The site on this bacterial DeoR-family transcriptional regulator poses a problem of mixed chemistry. Aromatic and aliphatic side chains lie across its strands and loops beside a glutamate, a histidine and exposed backbone, so a binder has to cover greasy surface without stranding polar groups. The structures and binding effects described here are all computed, and none is measured.

The target sequence: MFAEERKSKIAQMIKEGKSVKVNELAKLFGVSESTIRRDLNELESLGIVKRTHGGAVNNFATTFELSFAEKEDRFAKEKEYIGKLAAKYIEDGDTIILDSGTTTQYIARNIKAKNVIVITNSVNIANELSNREDIEVIVTGGVIRSKTKALVGDITQSTLKQFRCDKAFIAANGVSIEFGVTTPTHLEAAVKRTMIENAKEVFLVADSSKFGQVTFALICPVDRLNNYIITDKMDEKQKQEFKALGVEVITE

The starting design, an 88-residue minibinder: GFDDLTPYEALQRAQENFLDYLRNGNEDAYNELRRMHAAFADPDGDGPRDDDDDSPEARARRRRNRIILAALAAAMLPELDRLRRARQ

The two are predicted to dock like this:
Amino acid sequence: MFAEERKSKIAQMIKEGKSVKVNELAKLFGVSESTIRRDLNELESLGIVKRTHGGAVNNFATTFELSFAEKEDRFAKEKEYIGKLAAKYIEDGDTIILDSGTTTQYIARNIKAKNVIVITNSVNIANELSNREDIEVIVTGGVIRSKTKALVGDITQSTLKQFRCDKAFIAANGVSIEFGVTTPTHLEAAVKRTMIENAKEVFLVADSSKFGQVTFALICPVDRLNNYIITDKMDEKQKQEFKALGVEVITE
Amino acid sequence: GFDDLTPYEALQRAQENFLDYLRNGNEDAYNELRRMHAAFADPDGDGPRDDDDDSPEARARRRRNRIILAALAAAMLPELDRLRRARQ
């Protein structure tokens, strides 16, 4: 069986909602486990599967979501760089929304501006800023998702709708020109849409690993981002693709 | 058919059908999501709308997009099947 035919059959199993294990696939196709691991790595690079400890699952399965702690270990230097860069866009007297996220946590740590009002749905950001006497923190309320420490639900959204903020800093798990901006759950997607709708300027903050990725729930099309992406790196060709959609990519 | 939908519009439609069933029990939304899954999983099936470019890169992108949509729909349907069973 040719390698492309084998990968197509694995992709078909995943499209039918199956999880797969390396040892089972090796038996099924009569190849080594190292061959199967290579196939699964290639399918992961295409955005079709998410690798697990001994196999892979459908990339879009809701049971596959990294916790806040698990995400915090990933791309920490890039997130710190992005956080420091994004914090420069916060001006004295601003009212801002800080979305829940490990990247936005670094923004909170680096706010230098005075007389800032922060509205957040993040337990961790609220805790981070709780001792800053120069920052007024409004925590939205709502139901906490323990995995992400994000507050979600109708109370969260109704609180955000009471404000028209100067700037919003939004995290996302996938940024795709063709599929839009995505996150793992529809409850978080709804909150993020509400944040976008209630700020004059929107800054999507995402490390470079998020580009080309698509996750379960749609937040918005890319051309609804008004008007900025902040990331650690992006080549000039890709920056021009976003600029054609009216979105400026800030890397420095 | 789904041939008139861009990749974004196909994803949006699938999400809308998922949420409409989740919130309202709309059986037509459930049935459309099943049809969307079948269409995108079939190599010869409908949609989404393609670029006019016939380069090898464009063909690979079209295949990738259909696989993404099929996999997403496949992840949505078990959630709805559980709810549908519980409501009966």

The binder meets the site with its first and third helices. Each round alters the working design, the best so far, and is compared with it.

The first round puts phenylalanine in place of Tyr8 and Leu69, glutamate in place of Arg61 and valine in place of Leu72. Per the model, binding moves downward. Arg61 forms a salt bridge with target Glu178, whereas Glu61 sets like charges together, and the hydrogen bond from binder Asn65 to Glu178 disappears too. Phe8 gives up target Cys220, Phe69 stays against Phe179, and Val72 trades target Phe60 for Thr62 and Val214. Charge repulsion is a plausible cause, though nothing isolates it.

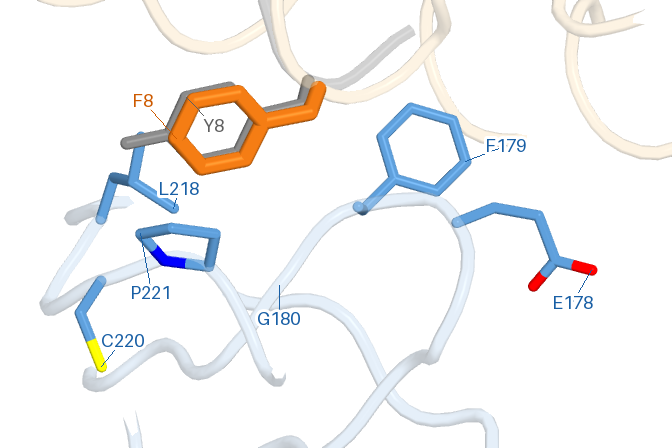
Phenylalanine in place of Tyr8 near target Glu178, Leu218 and Pro221, with the old side chain gray, the new one orange and target residues blue. Only one of the repeated predictions is pictured each time, with dashes for its possible hydrogen bonds; some don't hold up in repeat predictions, and the text doesn't count them.

Next come glutamate in place of Arg61, serine in place of Asn65, asparagine in place of Leu69 and methionine in place of Ala71. According to the prediction, these make the binder far worse at holding the target, and no reliable complex emerges. The original residues engage target Glu178, Phe179 and Phe60, so the third helix probably loses polar and nonpolar anchors together. The starting design remains the working design.

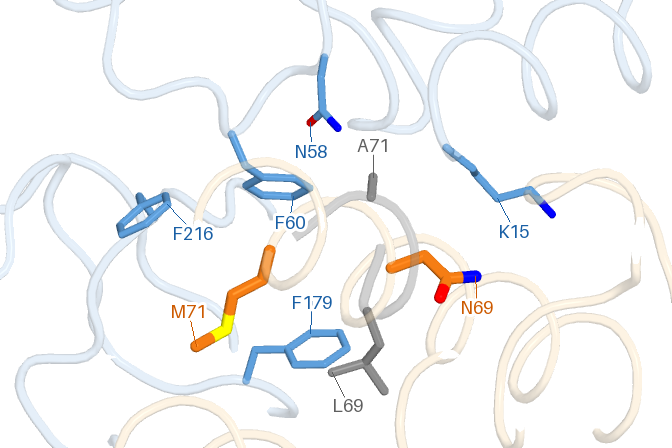
Methionine in place of Ala71 and asparagine in place of Leu69, overlaid on the earlier pose with target Phe60 and Phe179.

The third round evaluates alanine in place of Leu11, asparagine in place of Phe18, arginine in place of Ala71 and methionine in place of Glu79. This binder is predicted to bind far more weakly and has no dependable pose. Leu11, Phe18 and Ala71 cover target Phe179, Phe216 and Phe60, respectively, while Glu79 only grazes Thr62. Small or polar replacements would be poor partners for those rings.

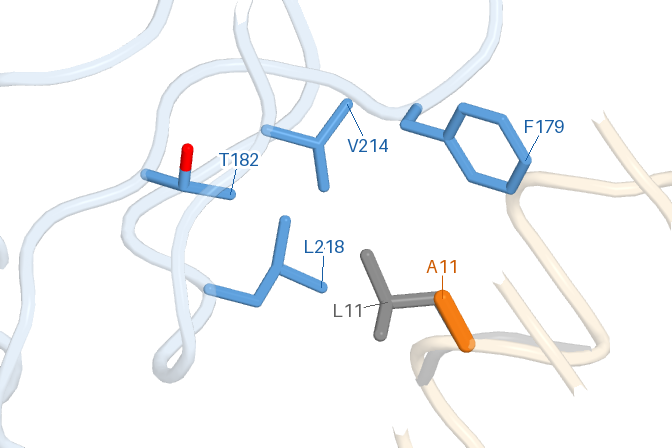
Alanine in place of Leu11, overlaid on the earlier pose with target Phe179, Val214 and Leu218.

With glutamine in place of Met76, predicted recognition of the target improves, and the variant becomes the working design. Both side chains lie against target Phe216, but binder Leu11, Ala14 and Gln15 now reach that ring too. Binder Ile67 and Leu72 let go of target Ile48 and Phe60. The glutamine may suit the edge of this patch by letting the first helix settle closer to Phe216.

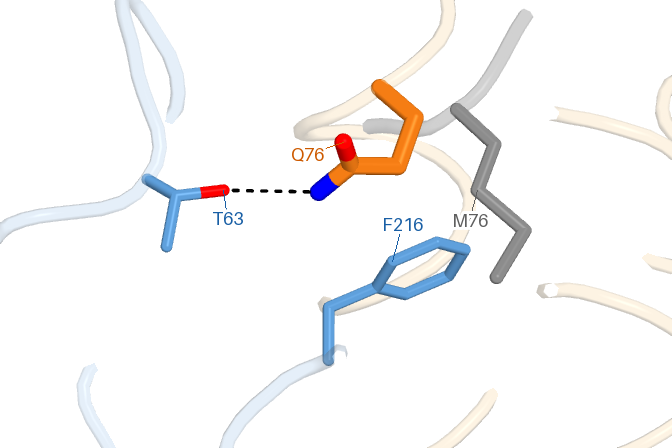
Glutamine in place of Met76, beside target Thr63 and Phe216.

When it comes to phenylalanine in place of Leu11, modelled binding gets worse. The ring keeps the leucine's partners, target Phe179, Phe216 and Leu218, and adds Thr182. However, the pose shifts, binder Ala14 and Gln15 leave Phe216, and Leu72 leaves target Thr215. In these surroundings the extra bulk seems to cost neighboring contacts, and the working design keeps its leucine.

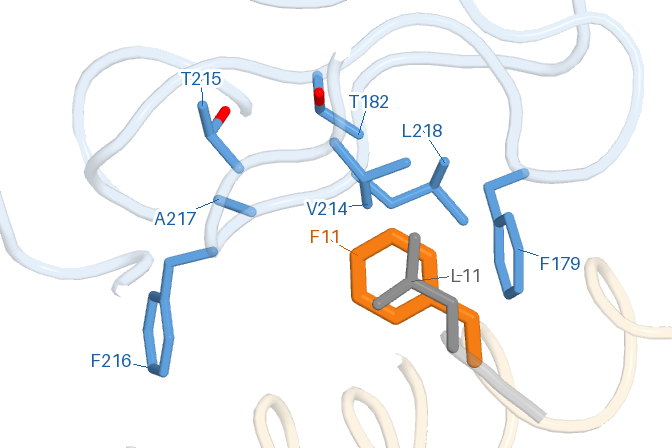
Phenylalanine in place of Leu11, among target Phe179, Thr182, Phe216 and Leu218.

The sixth round combines phenylalanine in place of both Tyr8 and Leu11 with isoleucine in place of Leu19. Computed binding moves downward. Phe8 lacks the backbone hydrogen bond that Tyr8 makes to target Glu178, and binder Pro7 also parts from that glutamate. Phe11 exchanges target Phe216 for Thr182, while Ile19 stays against His186. The start of the first helix appears less firmly seated.

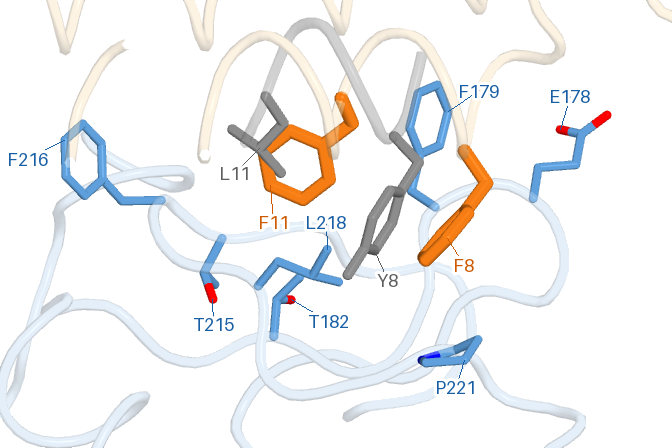
Phenylalanine in place of Tyr8 and Leu11, with target Glu178, Phe179 and Leu218.

Tyrosine in place of Phe40 and Ala74, lysine in place of Arg66 and tryptophan in place of Ile67 make the binder, according to the prediction, far worse at holding the target. The model finds no trustworthy placement. In the working design, Ile67 touches target Glu4, Ala74 touches target Lys15, and the other two make little or no contact. Large rings may crowd the third helix, but the changes cannot be separated.

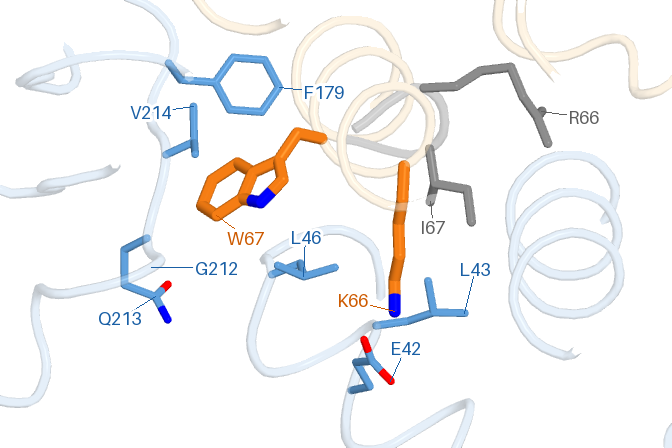
Tryptophan in place of Ile67 and lysine in place of Arg66, overlaid on the earlier pose with target Leu43, Leu46 and Phe179.

Evaluated alone, tyrosine in place of Leu69 gives a binder predicted to bind far more weakly, again without a credible pose. Leu69 rests against target Phe179, and the likely inference is that this spot wants a compact nonpolar side chain. The earlier variants with phenylalanine or asparagine here also lost ground, although they carried other changes.

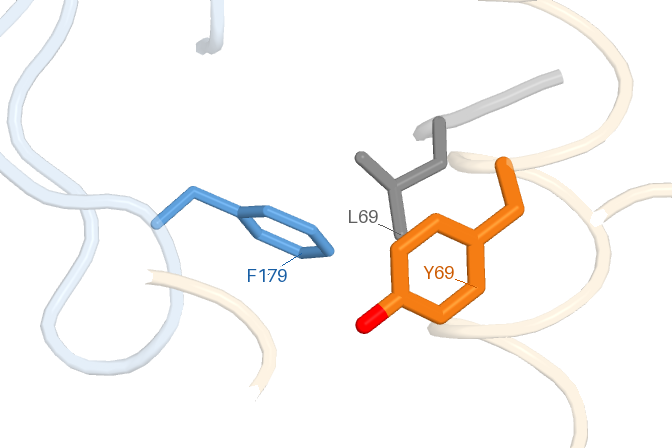
Tyrosine in place of Leu69, next to target Phe179.

In the variant with phenylalanine in place of Tyr8 and Leu11, glutamate in place of Arg23 and alanine in place of Pro78, predicted recognition improves. All four changes enter the working design. This time Phe8 keeps the backbone bond to target Glu178 and adds Gly180, while Phe11 lies against Phe179, Thr182 and Leu218. Binder Leu22, Leu72 and Ala75 gain target His186, Phe60 and Phe216, respectively.

Neither Glu23 nor Ala78 has a lasting target contact, and the same phenylalanines fared worse in the sixth round, so their value seems to depend on context. Alanine could regularize the third helix where proline disturbs it, but no variant tests that alone.

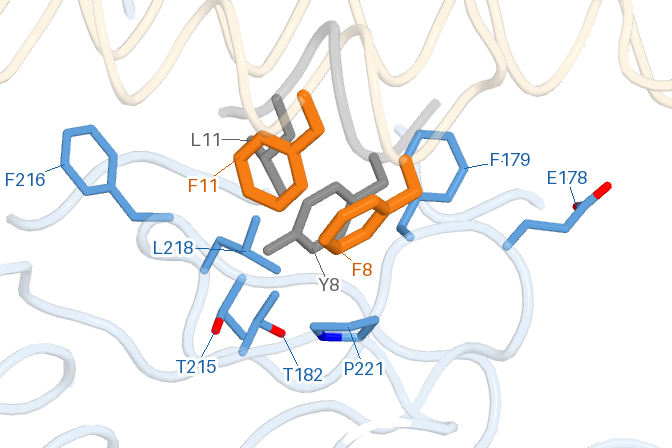
Phenylalanine in place of Tyr8 and Leu11, with target Glu178, Phe179, Thr182 and Pro221.

With threonine in place of Phe11, alanine in place of Leu19 and glutamate in place of Asn65, predicted binding gets worse. The smaller Thr11 and Ala19 only brush target Phe179 and His186. Glu65 still touches Phe179 but loses the hydrogen bond to target Glu178, and the salt bridge from binder Arg61 goes as well. A new hydrogen bond from binder Glu79 to target Thr62 apparently cannot compensate.

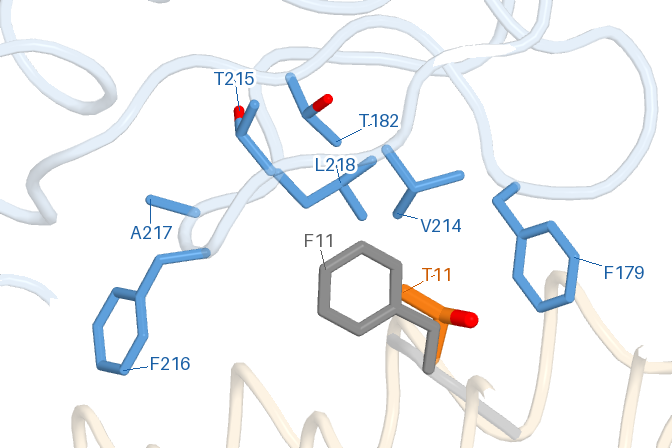
Threonine in place of Phe11, among target Phe179, Thr182 and Leu218.

The next round introduces asparagine in place of Leu22, glutamate in place of Leu72, glycine in place of Ala75 and histidine in place of Arg82. Per the model, binding moves far downward. Asn22 leaves target His186, Glu72 and Gly75 retain only glancing contact with the patch around Phe60 and Phe216, and position 82 stays clear. Binder Phe8 also loses its backbone bond to target Glu178. A carboxylate is costly to bury against rings, and glycine destabilizes helices, so both may contribute.

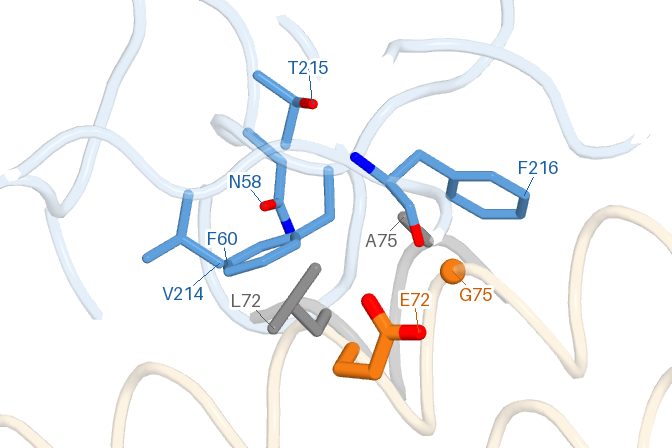
Glutamate in place of Leu72 and glycine in place of Ala75, near target Phe60, Val214 and Phe216.

Methionine in place of Pro7, tyrosine in place of Phe11, isoleucine in place of Gln15 and leucine in place of Asn65 leave the binder far worse at holding the target in the prediction. No convincing complex forms. Gln15 and Asn65 hydrogen-bond to the target's Leu218 backbone and Glu178, which their nonpolar replacements cannot do. Pro7 and Phe11 both border target Phe179, so that packing may suffer too.

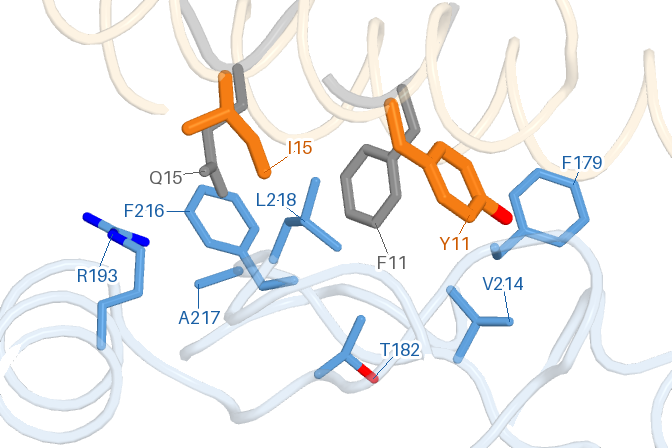
Tyrosine in place of Phe11 and isoleucine in place of Gln15, overlaid on the earlier pose with target Phe179, Phe216 and Leu218.

Evaluated by itself, tyrosine in place of Phe11 yields a binder expected to bind more weakly. It keeps the old partners, adds target Val214 and Ala217, and hydrogen-bonds to the backbone from Thr215 to Ala217. Binder Gln15 meanwhile loses its bond to the target's Leu218 backbone. The richer contacts do not explain the decline, though burying a hydroxyl may cost more than its bonds repay.

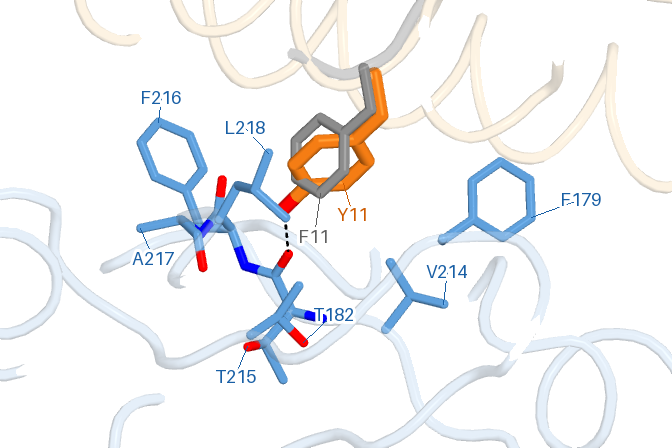
Tyrosine in place of Phe11, near target Phe179, Thr215, Phe216 and Ala217.

In the variant with tyrosine in place of Phe11, phenylalanine in place of Ala71 and tryptophan in place of Ala74, computed recognition is far poorer. Tyr11 again bonds to target backbone. Phe71 keeps target Phe60 and spreads onto Ile14 and Ile48, but lacks the alanine's backbone bond to Asn58. Trp74 adds a hydrogen bond to the backbone of target Lys15. Since tyrosine alone costs less, the rings replacing the alanines probably add to the loss despite touching more surface.

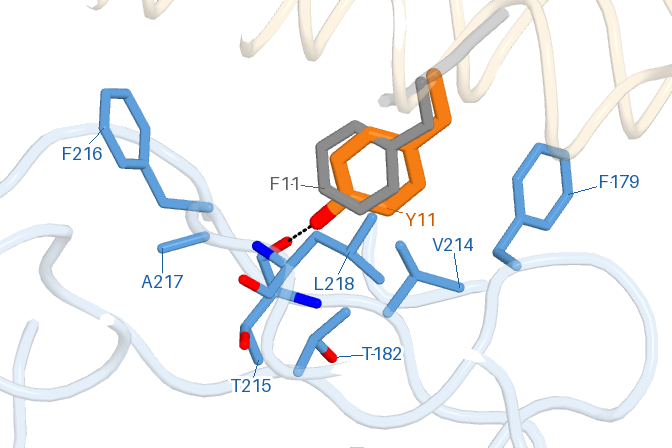
Tyrosine in place of Phe11, among target Phe179, Val214, Thr215 and Leu218.

When it comes to isoleucine in place of Ala14 and Leu19, with tyrosine in place of Phe40, predicted binding gets better, and all three are kept. None of the new residues steadily touches the target, and position 19 actually gives up target His186. Binder Phe18 picks up that histidine, and Gln76 gains a hydrogen bond to the backbone of target Phe216. The benefit may come indirectly from packing within the binder, with no single change identifiable as the cause.

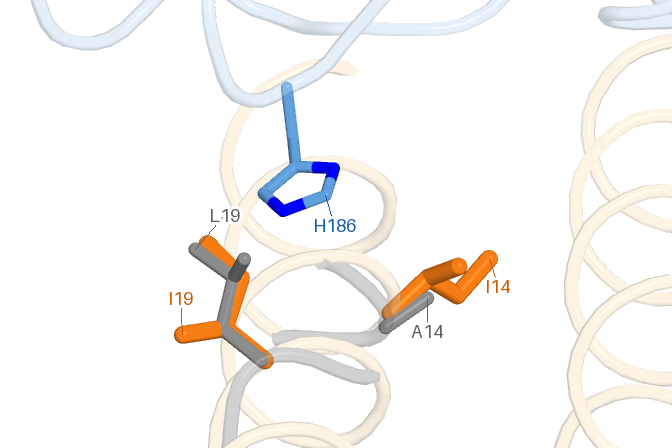
Isoleucine in place of Leu19 and Ala14, with target His186.

This last working design is the best overall, and is predicted to bind far better than the start, with a confidently modelled interface. It carries Phe8, Phe11, Ile14, Ile19, Glu23, Tyr40, Gln76 and Ala78.

The final sequence: GFDDLTPFEAFQRIQENFIDYLENGNEDAYNELRRMHAAYADPDGDGPRDDDDDSPEARARRRRNRIILAALAAAQLAELDRLRRARQ

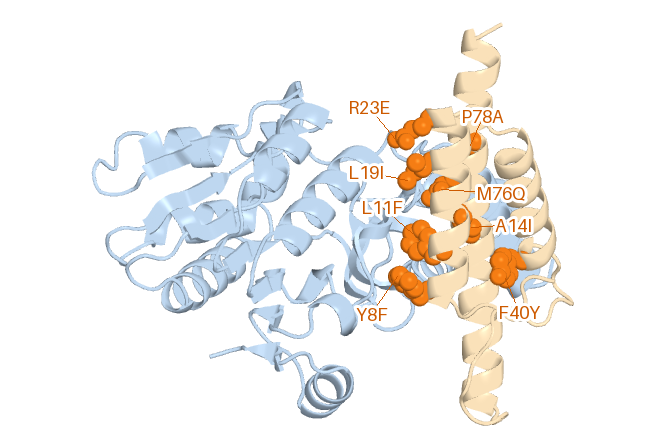
The final complex, with the target pale blue, the binder pale orange and side chains that differ from the start as orange spheres.

For this target, the predictions favor nonpolar cover over Phe179 and Leu218, supplied by binder Pro7, Phe8, Phe11, Ile68 and Leu69, although the phenylalanines appear in an improvement only alongside other changes. Binder Phe18, Ala71, Leu72 and Ala75 cover the target's Phe216 and Phe60 patch. Target Glu178 is best met by positive or hydrogen-bonding partners, here binder Arg61, Arg64 and Asn65 and the backbone at position 8. Glutamines at binder positions 15 and 76 satisfy the target backbone at Leu218 and Phe216.

The clearest things to avoid are tyrosine at binder positions 11 and 69. Combined changes also argue against acids at 61, 65 and 72, small residues at 11, and bulky ones at 67, 71 and 74. Throughout, the predictions favor side chains that preserve their neighbors' fit over those that simply touch more of the target.